# Designing a minibinder against Salmonella YfjF

The target was YfjF, a UPF0125 protein from Salmonella typhimurium.

Target sequence: MPDKLVVEVAYALPEKQYLQRVTLEEGATVEEAIRASGLLELRTDIDLAKNKVGIYSRPVKLTDTVQDGDRVEIYRPLIADPKALRRQRAEKSAGR

Starting binder, 83 residues: SEAVRREIEDLIADFNRRYDATKAKIARGEDDIDDELEELNIIADILLIRAMDLPGPEDEELKQRIRDVMEAWYGLLAAELLQ

Backbone model:
């Protein structure tokens, strides 16, 4: 295995897509890959406390390690919290 | 590549199946669809990411199908969150 890993970090909006390549040390985490990518500086709408992440469609944790050739994917949260909105609408109807 | 195109076609088919199933649950008045909505959202994001691997204008029909998925998805979200 190489001493360094090359991974991609992807974030896509309908109107604009980002794909960044980063070189990391072996043992690097998903969070380290995202931070090294510069995407957090480019997109203030990315919040690692809120955005779910994956590697090639598999959900992962920020603390999971990456492998050479991985593509880390940052997913957008739903525009609104549908459970909270549905609960709010149900409470409004019931409590009139 | 052909592998990427196949993957995108499979994701579109999976989205459409889940979309139809989710709409059917909604039509029956079922409101426990958070998992379905979350899954649709993830597939939609993956499709946008995979579209970056489509190299040129010969893939425009497939790119349009991805845009159609996005329009359907955002339409469903608007209907469920704004009503």
């Amino acid at each position: 295995m190489p001493d360094k890993l090359v991974v991609e970090v992807a974030y896509a909006l309908p109107e604009k897509q980002y794909l960044q390549r980063v070189t990391l040390e072996e043992g690097a985490t998903v969070e380290e890959a995202i931070r090294a990518s510069g995407l957090l500086e480019l997109r203030t709408d990315i919040d690692l406390a809120k955005n779910k992440v994956g590697i090639y469609s598999r959900p992962v944790k920020l603390t999971d390690t990456v492998q050479d050739g991985d593509r880390v994917e940052i997913y957008r949260p739903l525009i609104a919290d549908p459970k909270a909105l549905r609960r709010q609408r149900a409470e409004k109807s019931a409590g009139r | 590549s052909e592998a990427v195109r196949r993957e995108i076609e499979d994701l579109i088919a999976d989205f459409n199946r889940r979309y139809d199933a989710t709409k059917a649950k909604i039509a029956r008045g079922e409101d426990d669809i958070d998992d379905e909505l979350e899954e649709l959202n993830i597939i939609a994001d993956i499709l946008l990411i995979r579209a970056m691997d489509l190299p040129g204008p010969e893939d425009e029909e497939l790119k349009q199908r991805i845009r159609d998925v996005m329009e359907a998805w955002y339409g469903l979200l608007a209907a469920e969150l704004l009503q």

The site combined a patch of target strands, including A10, A12, R71, E73 and Y75, with the loop beginning at R76 and the helix bearing P82 and R86. The binder laid helix 2 across this surface, with helix 3 alongside, near target P14 and L78. All structures and binding effects described here were computed, not measured. Each design was made from the best design so far and compared with it.

1. E38→K + L77→I reversed a helix 2 charge that paired with target K52 and changed a helix 3 leucine that grazed target L78. The pair was predicted to be harmless, but brought no gain and was not kept. Binder K38 only brushed target L78, and I77 had no lasting partner, suggesting that the salt bridge was dispensable here.

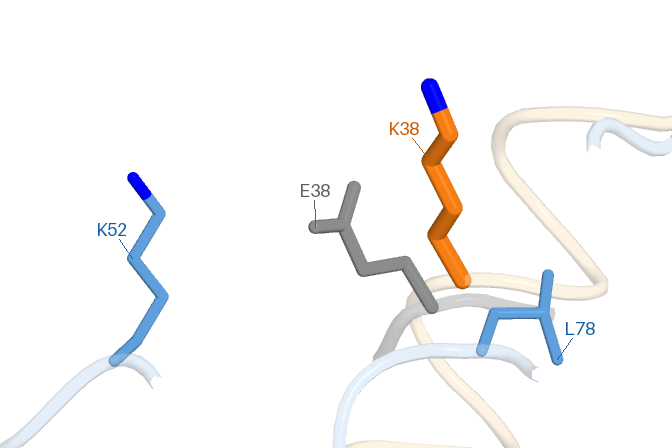
E38→K near target K52 and L78, with the old side chain gray, the new one orange and target residues blue. These views use one predicted model apiece and draw its polar contacts as dashes; the text goes by what most predictions agree on, which may be fewer bonds.

2. I49→Q put an amide in helix 2 where isoleucine had rested against target A10 and E73. The design scored below the starting binder and was dropped. It could not be placed reliably on the target, so its contacts were unknown; plausibly, this strand surface preferred a nonpolar partner.

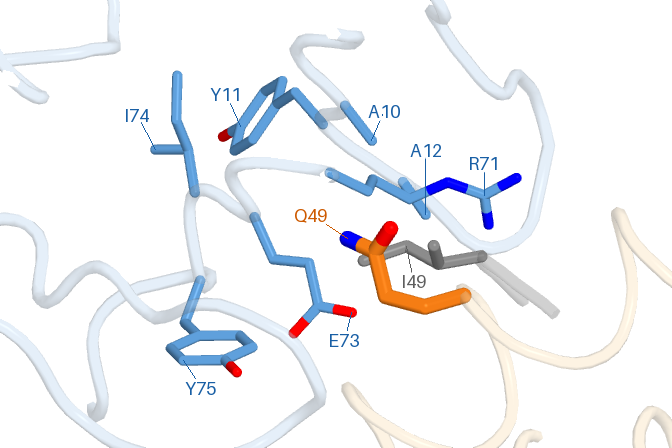
I49→Q beside target A10, A12, E73 and Y75.

3. E7→D + D45→F changed a helix 1 residue with no stable contact and a helix 2 aspartate that touched target Y75 and held target R76 by a salt bridge and a backbone hydrogen bond. Predicted binding was about the same, and the starting binder stayed. Binder F45 lay against target A12, L13, P14 and R76, so nonpolar packing may have offset the lost polar bonds.

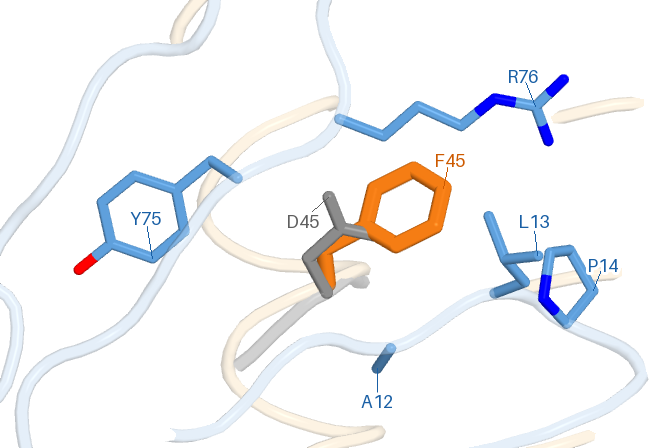
D45→F among target A12, L13, P14, Y75 and R76.

4. M70→N replaced a helix 3 methionine that had no lasting contact with the target. This edit was predicted to strengthen binding greatly and was carried forward. Binder N70 met target P14 and hydrogen-bonded to target R76, which also gained a hydrogen bond from binder N41 and packing from binder Y74, while losing its salt bridge to binder D45. The short amide probably helped organize neutral partners around the arginine.

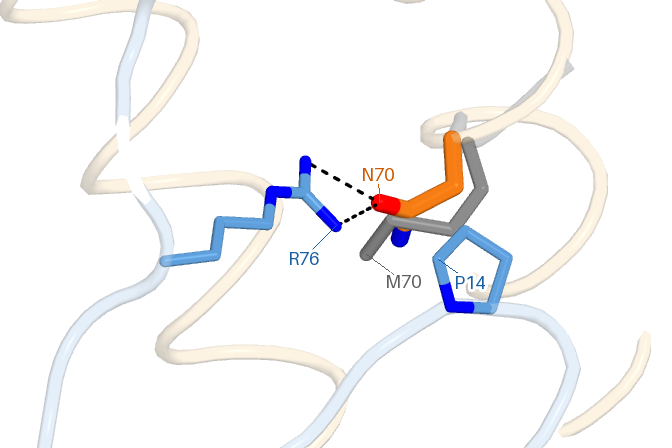
M70→N near target P14 and R76, with the old binder laid onto the new pose.

5. E38→Y + D45→Y put two rings on helix 2, replacing the acids that engaged target K52 and R76, respectively. The design scored far below the best design so far and was discarded. With no trustworthy pose, the cause remained unclear. Crowding was possible, although phenylalanine had been tolerated at binder position 45 before N70 arrived.

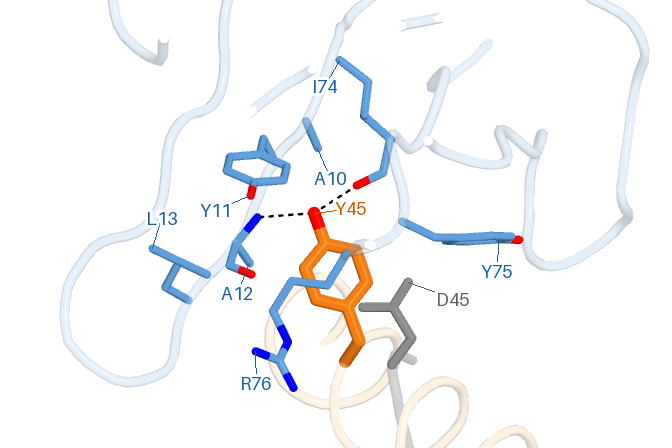
D45→Y beside target A12, L13, Y75 and R76.

6. L82→K added a charge to the binder's C-terminal loop, where leucine had no regular target partner. The edit was predicted to be harmless and was not retained. Lysine found no partner either, consistent with a position facing solvent.

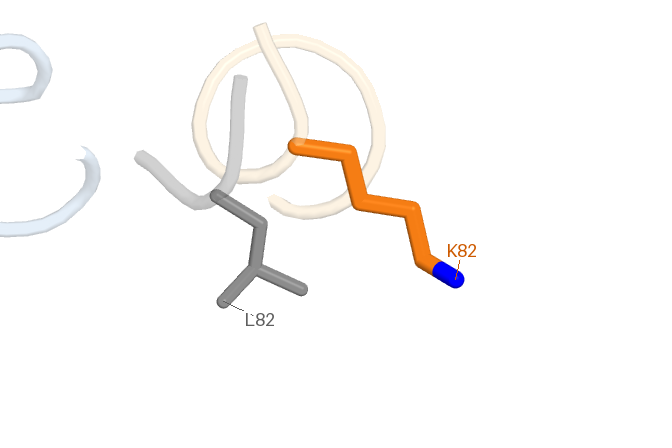
L82→K, with the old binder laid onto the new pose and no target residue close enough to draw.

7. V4→A + N70→Y trimmed a helix 1 residue outside the interface and enlarged the asparagine that touched target P14 and bonded to target R76. Together they were predicted to be very harmful, and neither was kept. Binder A4 made no contact and Y70 preserved both interactions, but binder N41 lost a hydrogen bond to target R76, and binder Y74 left target P14. The larger ring may have displaced its neighbors.

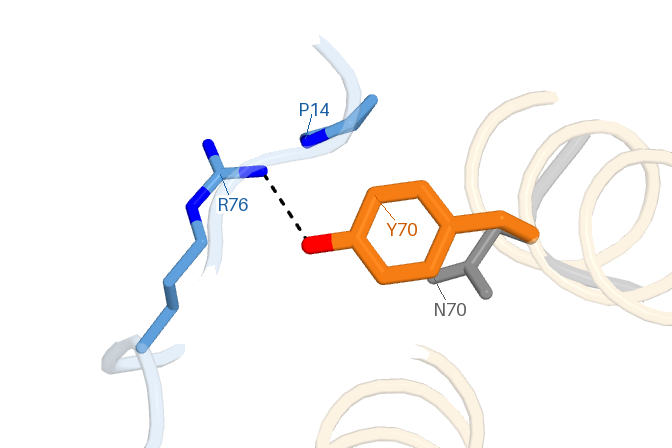
N70→Y near target P14 and R76, with the old binder superposed on the new pose.

8. Y74→D removed a helix 3 ring that lay against target P14 and R76. Predicted binding weakened, so tyrosine stayed. Binder D74 only skimmed target I79, and target R76 lost a hydrogen bond to binder N41 while regaining its salt bridge to binder D45. A short carboxylate apparently could not replace the ring's broad cover over proline and arginine.

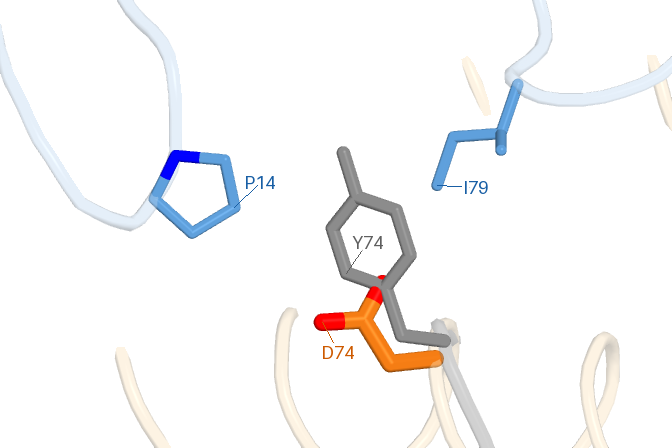
Y74→D near target P14 and I79, with the old binder laid onto the new pose.

9. A78→E + L81→F changed two helix 3 residues: an alanine without a stable partner and a leucine in light contact with target A80 and P82. The design scored above the best design so far and replaced it. Binder F81 settled against target A80 and L85, while binder E78 remained free. Binder E38 and I46 also gained packing on target L78 and S57, respectively. The ring's greater reach was the likelier explanation, though the edits were not separated.

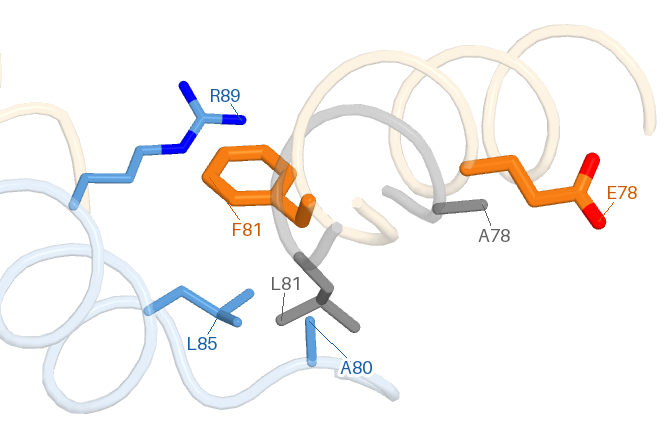
A78→E + L81→F near target A80, L85 and R89, with the old binder superposed on the new pose.

10. I42→L + D45→A + L82→G altered a helix 2 contact with target Y75, the aspartate bonded to the backbone of target R76, and the free tail leucine. The combination was predicted to be helpful, and all three edits were kept. Binder L42 and A45 still lay against target Y75 and R76, respectively, and binder G82 brushed target Q88. Binder N41 gained a hydrogen bond to the backbone of target P77, although helix 3 lost packing on target I79. Together, the edits may have seated helix 2 better against the target loop.

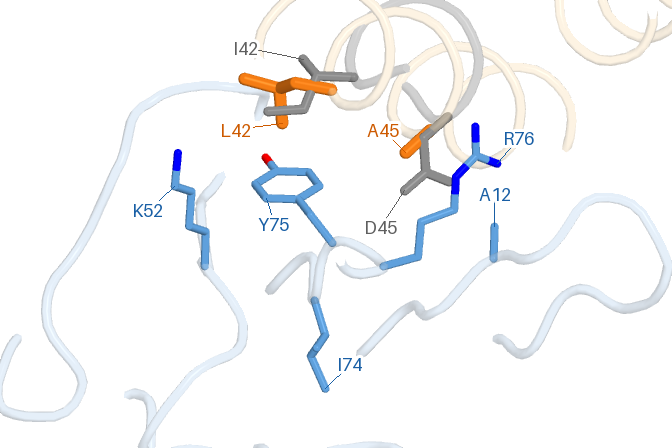
I42→L + D45→A beside target A12, K52, Y75 and R76.

11. N41→R + L48→M + L77→Y changed the asparagine bonded to target R76 and P77, a helix 2 leucine covering target A12, L13 and P14, and a leucine grazing target I79 and A80. Predicted binding weakened sharply, and the design was dropped. In a shifted pose, binder R41 kept only the hydrogen bond to the target's R76 backbone, along with its packing, and binder M48 lost target A12. Binder Y77 reached target L78 and the A80 backbone. Those gains probably could not offset the disruption along helix 2.

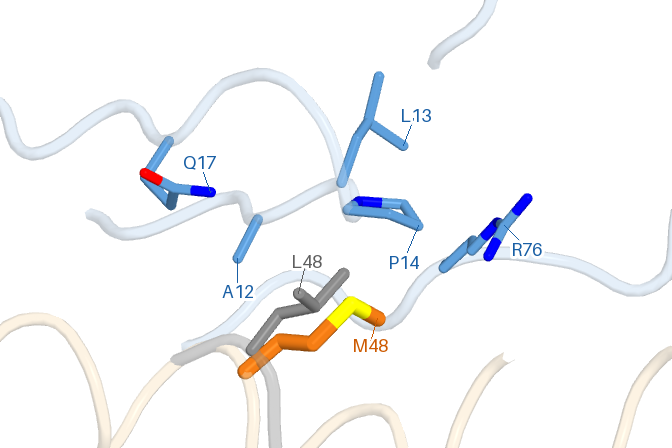
L48→M among target A12, L13, P14, Q17 and R76.

12. E30→R + L37→M + M52→S replaced a loop residue that brushed target R89 and helix 2 residues resting on target L78 and Q17, respectively. The design scored far below the best design so far and was set aside. Binder M37 moved to target P82, while binder R30 and S52 only grazed target R86 and R71. Peripheral contacts from binder I26, D31 and D34 to target R89, R86 and P82 disappeared, and binder D34 approached target D81. Lost packing and repulsion between these acids may both have contributed.

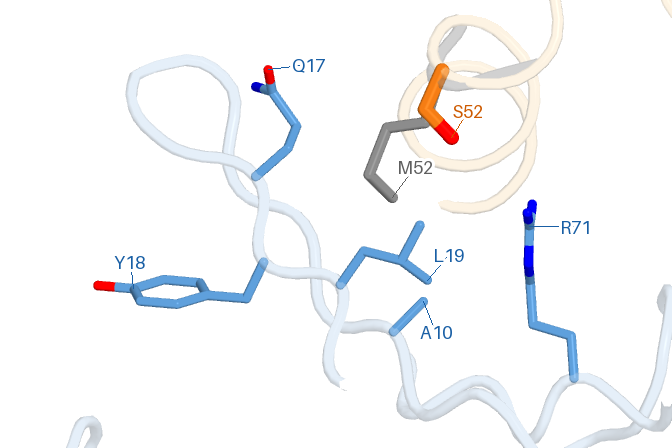
M52→S beside target A10, Q17, Y18, L19 and R71.

13. L48→F + E80→A + Q83→R changed the leucine over target A12, L13 and P14, a helix 3 glutamate skimming target L85 and Q88, and the terminal residue against target I79. The set was predicted to be very harmful and was not adopted. Binder F48 retained only target P14, binder A80 had no partner, and binder R83 just reached target R86. The pose shifted, shedding the same peripheral contacts. The ring may have been too bulky for the leucine's niche, though it was not tested alone.

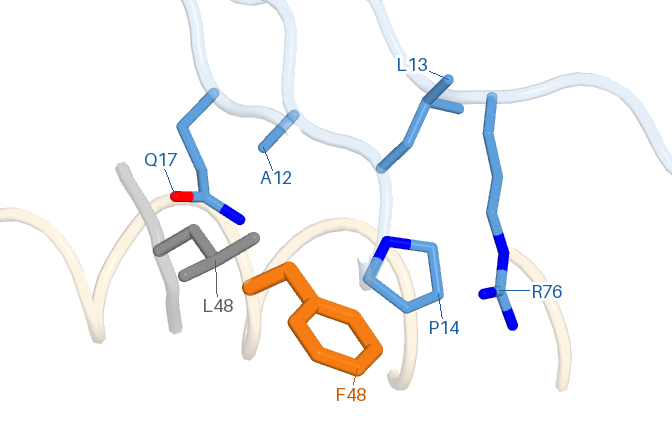
L48→F among target A12, L13, P14, Q17 and R76.

14. F81→T shrank the side chain lying across target A80, D81 and L85. This edit was predicted to weaken binding, so phenylalanine remained. Binder T81 touched only target L85, and the peripheral contacts of binder I26, D31 and D34 were again lost. A large nonpolar group here seemed to help hold the target's helix against the binder.

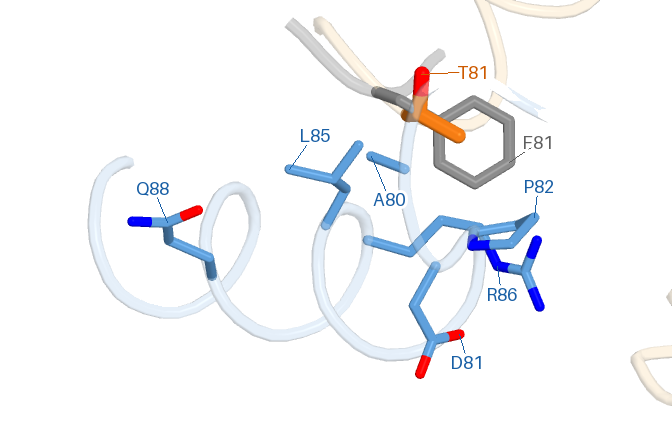
F81→T near target A80, D81, P82 and L85.

15. N41→E + A45→T + E80→Q changed the asparagine bonded to target R76 and P77, the alanine against target R76, and the glutamate grazing target L85 and Q88. Scoring far below the best design so far, it was discarded. Binder E41 formed a salt bridge with target R76 but lost the backbone hydrogen bonds; binder T45 met target Y75, and binder Q80 had no steady partner. Unlike an amide, a carboxylate cannot donate hydrogen bonds, which may explain part of the loss.

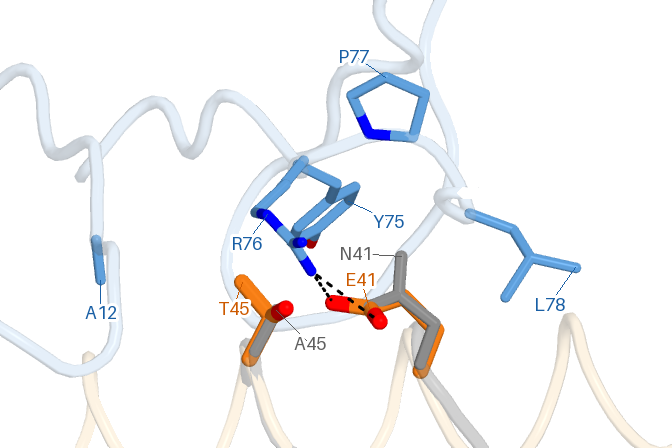
N41→E + A45→T beside target Y75, R76, P77 and L78.

16. I49→V + M52→F shortened the isoleucine on target A10, E73 and Y75 and enlarged the methionine on target Q17. The pair was predicted to be harmful and was not kept. Binder V49 lost target A10, while binder F52 spread over target A10, Q17, Y18 and L19. Farther along, binder E38 lost its salt bridge to target K52, and binder N41 its bond to target P77. The added packing may have come at the cost of how helix 2 sat.

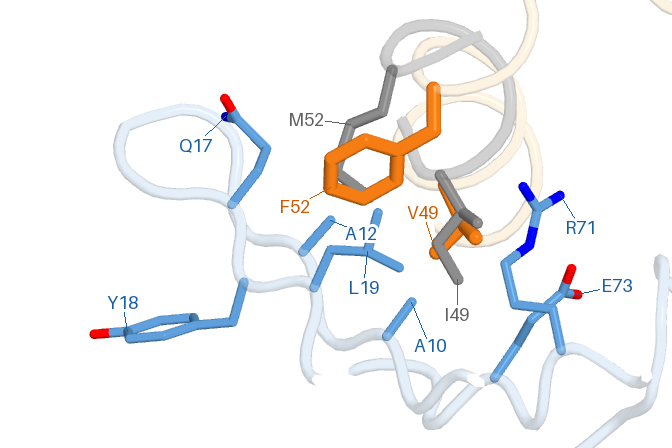
I49→V + M52→F among target A10, Q17, Y18, L19 and E73.

The best design overall was design 10, carrying I42→L + D45→A + M70→N + A78→E + L81→F + L82→G. It scored far above the starting binder, and its interface was predicted with confidence.

Final sequence: SEAVRREIEDLIADFNRRYDATKAKIARGEDDIDDELEELNLIAAILLIRAMDLPGPEDEELKQRIRDVNEAWYGLLEAEFGQ

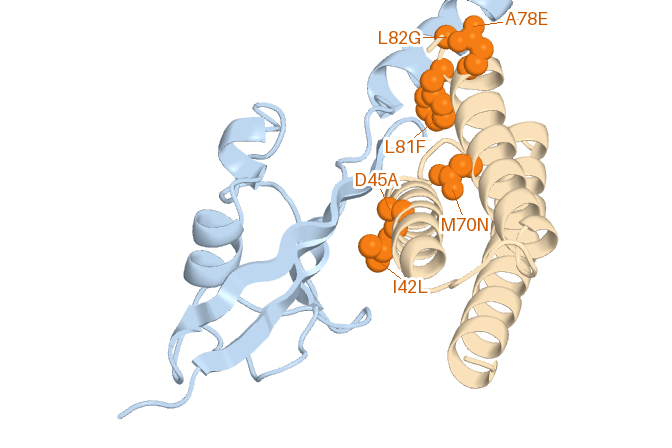
The final complex, with the target pale blue, the binder pale orange and side chains that differ from the start as orange spheres.

The predictions favored a binder that surrounded target R76 with neutral partners: asparagines at binder positions 41 and 70 for hydrogen bonding, and tyrosine at 74 for cover. M70→N was the clearest gain, whereas a salt bridge to that arginine was dispensable. Over the target's strands, the favored surface was aliphatic, with binder L42, I46, L48, I49 and M52, and a small A45 beside them, although most of that evidence came from combined edits. Binder position 81 favored phenylalanine against target A80 and L85. Binder R50 and D53 paired with target E73 and R71, and binder W73 covered target L78, but these were never varied.

The predictions argued against small polar residues at binder positions 74 and 81, and against glutamine at 49. Less certainly, because other edits came with them, they disfavored either charge at 41, a ring at 70, paired tyrosines at 38 and 45, and reshaping 48 or 52. Filling more space locally was not enough when it cost the hydrogen bonds to the target's R76 loop.